Editing a nanobody against a Christiangramia glutamine amidotransferase type-2 domain-containing protein

The target, a glutamine amidotransferase type-2 domain-containing protein from Christiangramia sp.: MTEKRQPMMKDAVNAQKEFPHYVDCTSKRSFIGDINEHALFADGFDSAIVGYDASSYCVVYNYDKCLKVLMERDDMSYPEAHEFMEFNVVGAYVGDFTPIFVHTL

The starting nanobody: QVQLQESGGGLVQPGGSLRLSCAASGTSSRIYNMGWYRQAPGKERELVASINVYSLANYAESVEGRFTISRDNVKNTLYLQMNSLKPEDTAMYYCRDEVRDSWGQGTQVTVSS

Here is the predicted structure of the unmutated complex.
Amino acid sequence: MTEKRQPMMKDAVNAQKEFPHYVDCTSKRSFIGDINEHALFADGFDSAIVGYDASSYCVVYNYDKCLKVLMERDDMSYPEAHEFMEFNVVGAYVGDFTPIFVHTL
Amino acid sequence: QVQLQESGGGLVQPGGSLRLSCAASGTSSRIYNMGWYRQAPGKERELVASINVYSLANYAESVEGRFTISRDNVKNTLYLQMNSLKPEDTAMYYCRDEVRDSWGQGTQVTVSS
């Protein structure tokens, strides 16, 4: 089993303490990439990253935030964004490191 | 909508290289699932390479190992690096936005001695 110590974890936590509202998606992407060199990222959805799965180390996204990205950045309607997510993102199995998309309650 | 403009085609000798570009423009021109297709005279248009939202690529068997698809989301531009070109690669090459089902006008690639 690969050791999971990451220097960037310290930097992300320190940024959270100094500027809690400035912890951004770039820090999460970099941290996960250091933990899992095989991590797959959905291009353009870094702002929707929640974290990673503790068992598989797959990236975990907030599904509703992904919809907001598509609707706001790409001017998609809700049905168009939903269809995009289902057929091109969630439904695109790409192996053992296929990212996980969660609904938050 | 999105407008796609291919460039980089031309005449090249067998064994040569070309890099095709496909610039996306318009009010919402970010690109995601994209593909390169080609059509030789008298033949059906065929998929050459595609790239998905995870930046994973698929290639036609005839071009695997010689062609590389890539995407630059800062420039909203799709690329096709074509190496070790053969006469059978001669075709009109088209960029397609797979999400918006939009096509470029094409750029001609001619591989001839």

The site combined a hydrophobic stretch of the target, including L40, F41, A42, V89, V94 and P99, with its acidic D43 and D74 and the helix residues R73, F84 and N88. Numbering runs sequentially along each chain rather than following an antibody scheme, and edits always refer to the binder. All structures and outcomes here were predicted by a model, and real binding may differ.

1. The first mutant combined Y54→W and L56→N in CDR2. Y54 had rested against target F41, A42, V89, V94 and P99 and hydrogen bonded to the V89 backbone, while L56 lay on L40 and V94. The pair ranked far lower than the starting design. W54 reached target F101 but lost the hydrogen bond, and polar N56 only grazed its hydrophobic neighbours. Either loss could have been responsible.

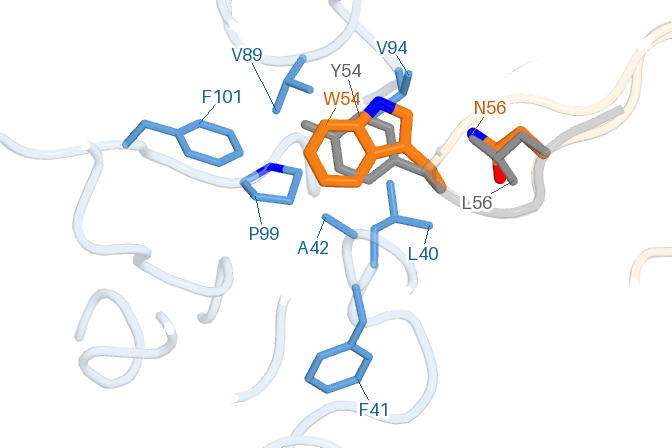
Y54→W and L56→N beside target L40, F41, V89, V94 and F101, with old side chains gray, new ones orange and target residues blue. Only one of the repeated predictions is pictured each time, with dashes for its possible hydrogen bonds; some don't hold up in repeat predictions, and the text doesn't count them.

2. N33→P in CDR1 came with A57→K in CDR2. N33 had hydrogen bonded to target N88, whereas A57 had no lasting contact. This mutant underperformed in silico. P33 sat against target F84 and N88 without the hydrogen bond, and K57 found no steady partner. Target D43 gained a bond from binder S55 but lost those from R30 and N73. Proline may have disturbed the loop, though the lysine's share is unknown.

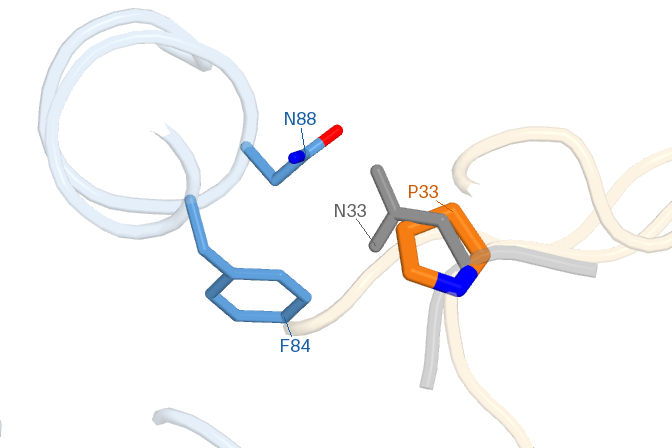
N33→P with target F84 and N88.

3. Next came Y32→D and L56→Y. In CDR1, Y32 had hydrogen bonded to target D74 and leaned on D74 and F84; L56 had touched L40 and V94. Together the edits were predicted to destabilize the complex severely. D32 kept F84 but put a negative charge near D74, and Y56 held only V94. At target D43, a hydrogen bond from binder S55 replaced the R30 salt bridge. Repulsion between the acids is a plausible cause, but neither edit was isolated.

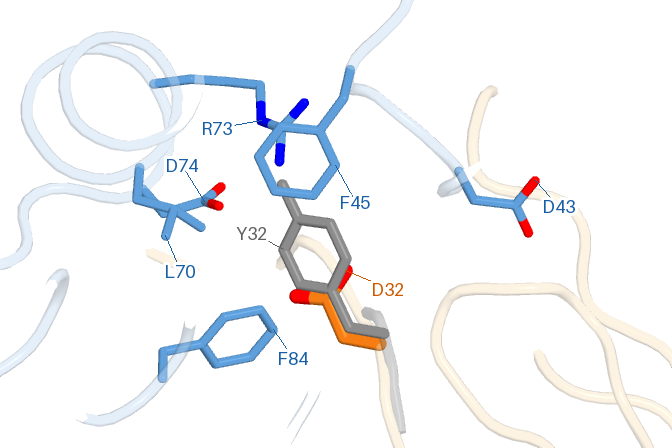
Y32→D among target D43, F45, R73, D74 and F84.

4. L56→V, on its own, shortened the side chain lying on target L40 and V94. It outperformed the starting design in silico and became the running best. V56 kept V94 and, in this model, let go of L40. Fewer contacts do not explain a gain, though a compact hydrophobic residue may have let the loop settle more comfortably.

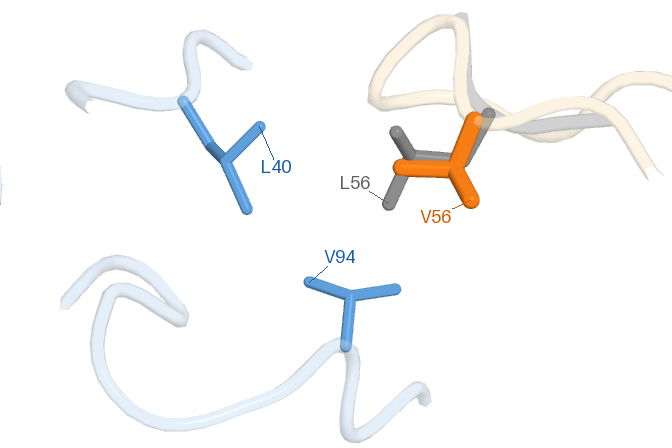
L56→V next to target L40 and V94.

5. Y54→R replaced the ring that now touched target F41, A42, V89, V94, P99 and F101 and bonded to the V89 backbone. The mutant ranked far below the running best. The model could not place it on the target reliably, so there were no new contacts to read. Burying a flexible, charged side chain among these nonpolar residues would probably be costly.

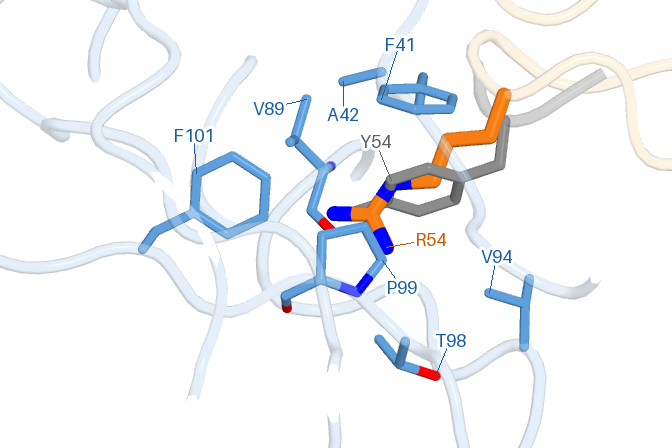
Y54→R laid onto the earlier design's pose, with target F41, V89, V94, P99 and F101.

6. S28→N changed a CDR1 serine that had hydrogen bonded to the backbone of target D74. The ranking was essentially unchanged, and the edit was not kept. N28 only brushed target D74 and D75. Binder S55 gained a hydrogen bond to target D43, while R30 lost its salt bridge there and R71 stopped packing against it. The serine's bond seemed dispensable.

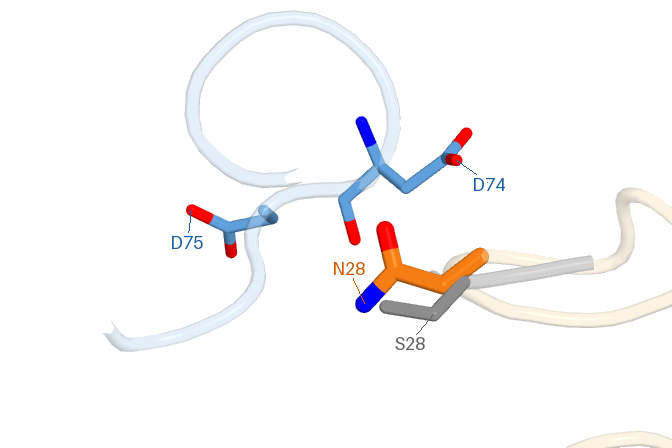
S28→N near target D74 and D75.

7. Y32→L swapped a tyrosine that, in the running best, lay against target F45, D74 and F84 and hydrogen bonded to R73 and D74. A large predicted destabilization of the complex followed. L32 retained only F84, although binder V53 picked up F45. Leucine lacks the tyrosine's reach and hydroxyl, so it probably could not serve both the aromatic and the polar parts of this surface.

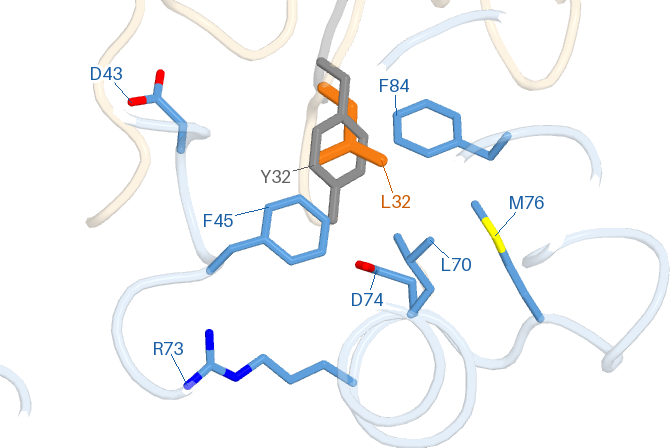
Y32→L with target F45, R73, D74, M76 and F84.

8. S28→N returned, this time with V53→I in CDR2. S28 had bonded to the target D74 backbone; V53 had touched A42 and V89 and shared a backbone hydrogen bond with D43. The mutant ranked higher, and both edits entered the running best. I53 kept the backbone bond and V89 while trading A42 for F45, and N28 made only slight contact with D74. Binder R30 lost its salt bridge to target D43, and Y32 lost its bond to R73 and its packing on D74. Since S28→N alone had been neutral, the gain likely came from isoleucine's extra carbon reaching F45.

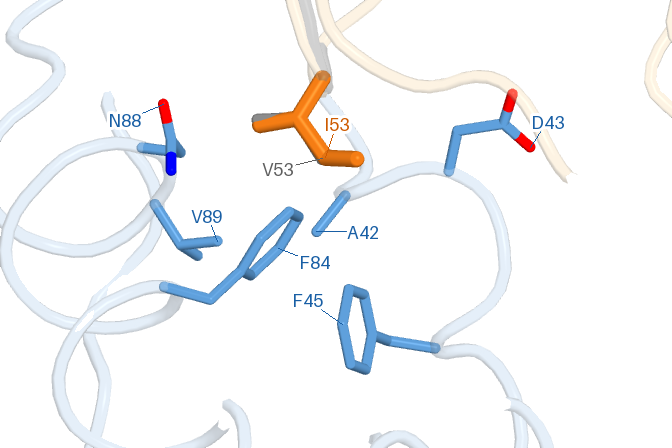
V53→I among target A42, D43, F45 and V89.

9. R30→G in CDR1 was paired with I53→Y. R30 had lain against target R73 despite their shared positive charge, and I53 had met F45, V89 and the D43 backbone. This combination underperformed badly in silico. No dependable binding arrangement emerged. Tyrosine may have been too bulky at 53, or glycine may have removed needed contact and loosened CDR1.

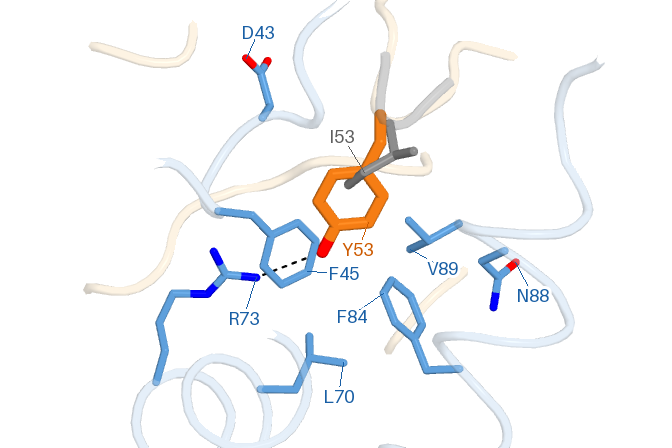
I53→Y with target D43, F45, F84 and V89.

10. N33→D put a charge on the residue that hydrogen bonded to target N88. It ranked about level with the running best, which kept its asparagine. D33 preserved the bond, and binder I53 added contact with target F84. The two side chains are similar in shape and both accept hydrogen bonds, which may be all that N88 required.

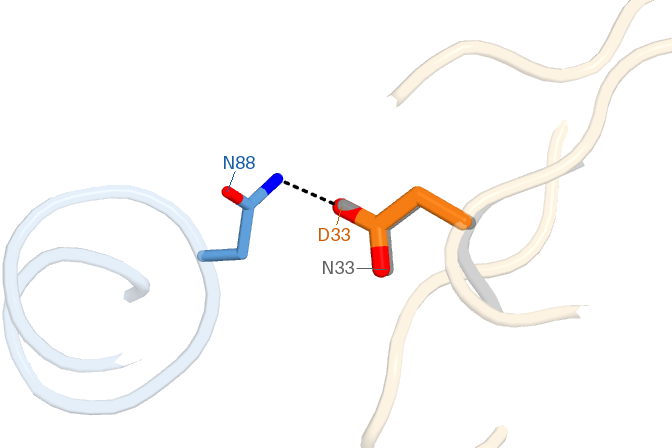
N33→D beside target N88.

11. R30→H and I53→F altered the arginine resting on target R73 and the isoleucine resting on F45 and V89. The ranking dropped steeply, and the model found no trustworthy placement. Phenylalanine is hydrophobic like isoleucine, but its broad, rigid ring may not have fitted so near the backbone bond to target D43. The shorter, mostly neutral histidine could equally have been at fault.

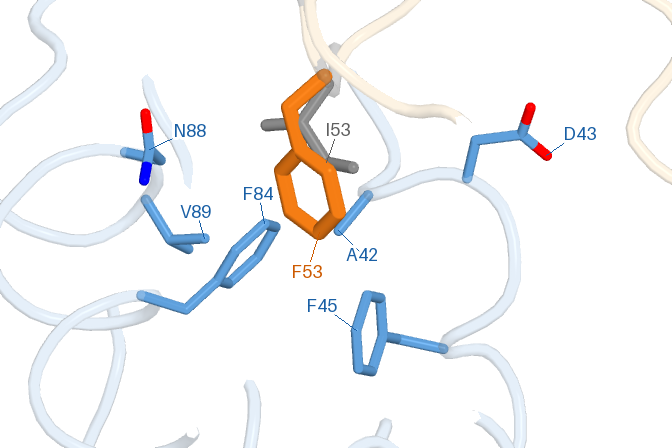
I53→F with target A42, D43, F45 and V89.

12. R30→Y with I53→Y put tyrosines in place of the same contacts, to target R73 and to F45 and V89. These edits were predicted to destabilize the complex strongly, and the docking was again uncertain. Every mutant with a ring at 53 had also lost R30, so crowding and loss of the arginine could not be told apart.

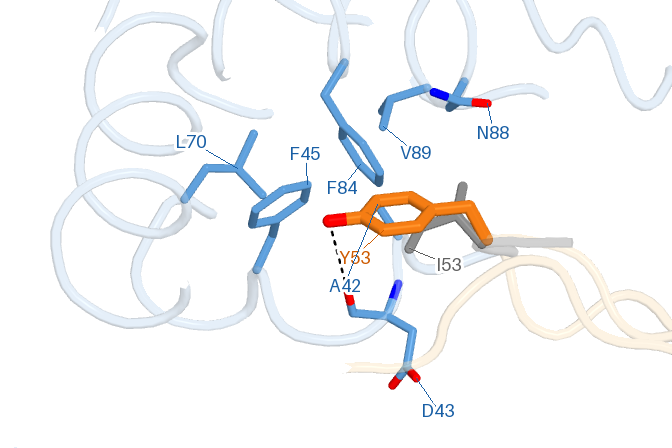
I53→Y among target A42, D43, F45, F84 and V89.

13. V99→D changed the CDR3 valine that sat against target F84. The mutant ranked much lower. D99 still touched F84 and formed a hydrogen bond to target N88, but binder N33 lost its own bond there. Added packing by binder N28 and Y32 on target D74, and by I53 on A42, did not compensate. The likely cost was stripping water from a charge beside a phenyl ring, while N88 merely changed partners.

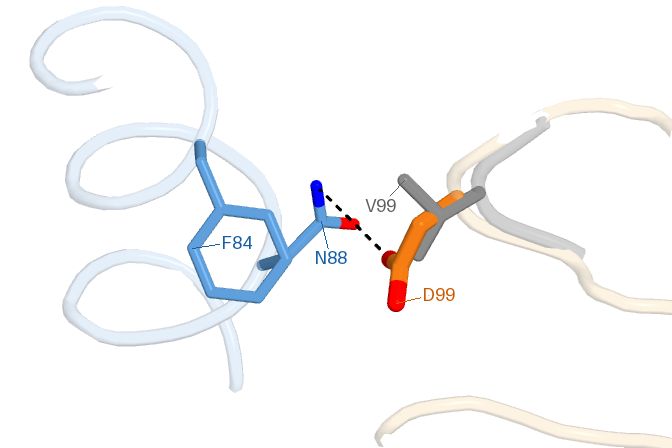
V99→D with target F84 and N88.

14. I31→L edited a CDR1 residue with no persistent target contact. It outperformed the running best in silico and was carried forward. L31 made no steady contact either, but its surroundings shifted. Binder R30 regained its salt bridge to target D43, R71 packed against D43 and N28 against D74, while Y54 left F41. The effect was presumably indirect, with leucine letting the loop present its neighbours better.

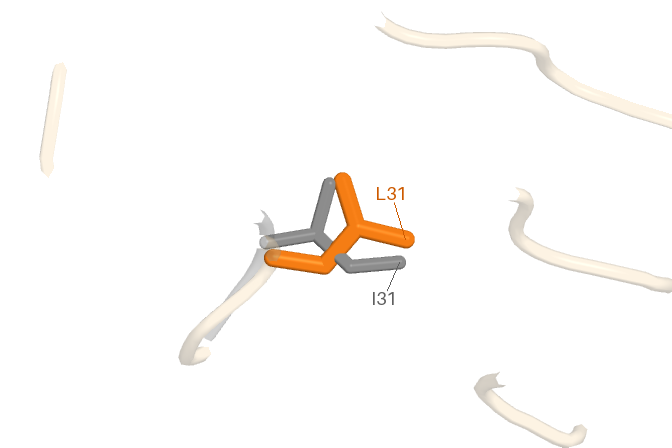
I31→L, with no target residue close enough to be drawn.

15. I53→V and V56→L restored the original CDR2. I53 had been touching target F45 and V89, and V56 now reached both L40 and V94. The reversal ranked far lower. V53 kept its backbone bond but exchanged F45 for A42, while L56 had the same partners as valine. Binder Y32 regained its bond to target R73 and its packing on D74 but lost M76, and Y54 traded target A92 for F41. The result agreed with the earlier gains at 53 and 56 without separating their contributions.

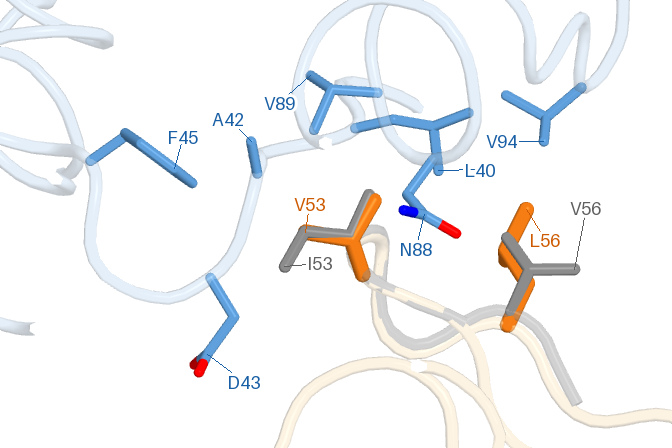
I53→V and V56→L with target L40, A42, F45, V89 and V94.

16. Y54→E replaced the tyrosine nestled among target A42, V89, A92, V94, P99 and F101 and bonded to the V89 backbone. In silico it underperformed by a wide margin, and no reliable model of the complex resulted. Both charges had now fared poorly here, suggesting that this hydrophobic patch needed an uncharged ring.

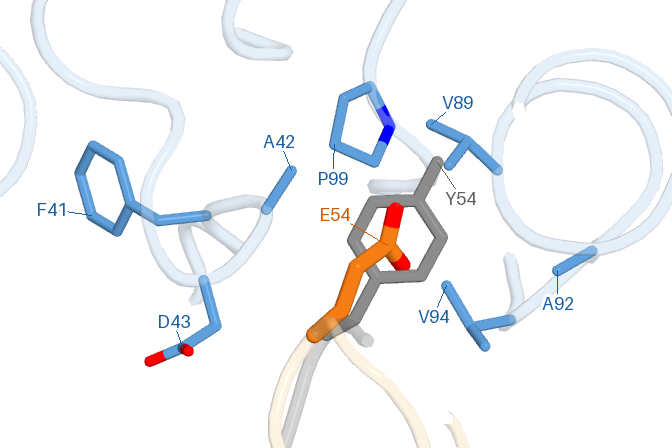
Y54→E laid onto the earlier design's pose, with target A42, V89, A92, V94 and P99.

17. R30→L changed the arginine that formed a salt bridge with target D43 and lay against R73. The edit was predicted to destabilize the complex sharply. L30 still touched R73, now without like-charge repulsion, but could not pair with D43. Binder Y32 shifted from target M76 toward D74, I53 added A42 and F84, and V56 lost L40. The missing salt bridge probably mattered, although mutants 6 and 8 had tolerated its absence, so arginine may also have helped through its length or overall charge.

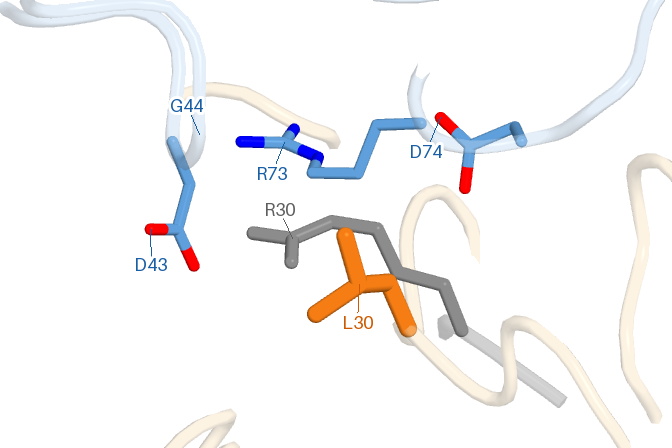
R30→L near target D43, G44, R73 and D74.

The best design overall was mutant 14, carrying S28→N, I31→L, V53→I and L56→V. It ranked far above the start, with a confidently predicted interface.

Its sequence: QVQLQESGGGLVQPGGSLRLSCAASGTNSRLYNMGWYRQAPGKERELVASINIYSVANYAESVEGRFTISRDNVKNTLYLQMNSLKPEDTAMYYCRDEVRDSWGQGTQVTVSS

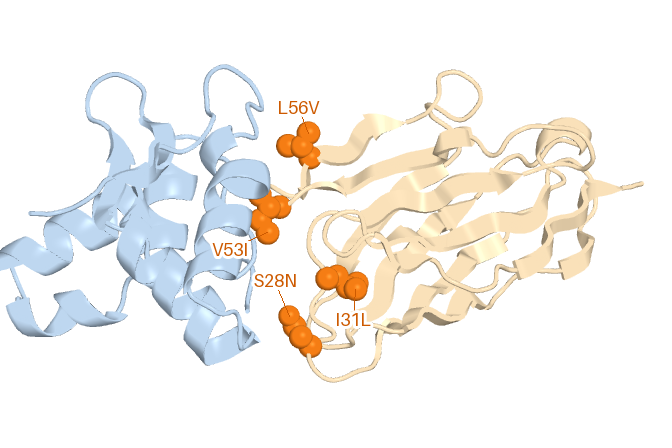
The whole final complex, with the target pale blue, the binder pale orange and side chains that differ from the start as orange spheres.

For this target, the predictions favored a hydrophobic CDR2 of carefully matched size. That meant tyrosine at binder position 54, covering the patch around target V89, V94 and P99 and bonding to the V89 backbone, isoleucine at 53 reaching target F45, and compact valine at 56. In CDR1 they favored tyrosine at 32 between target D74 and F84, leucine at 31 as indirect support, and arginine at 30, which joined framework R71 and N73 around target D43. Binder position 33 accepted asparagine or aspartate opposite target N88, and 28 accepted serine or asparagine. Valine at binder position 99 suited target F84.

The predictions argued against a charge at binder position 54, an acid at 99, and giving up Y32 or R30. Rings at 53, tryptophan at 54, proline at 33, and asparagine or tyrosine at 56 also looked unfavorable, but were only seen alongside other edits.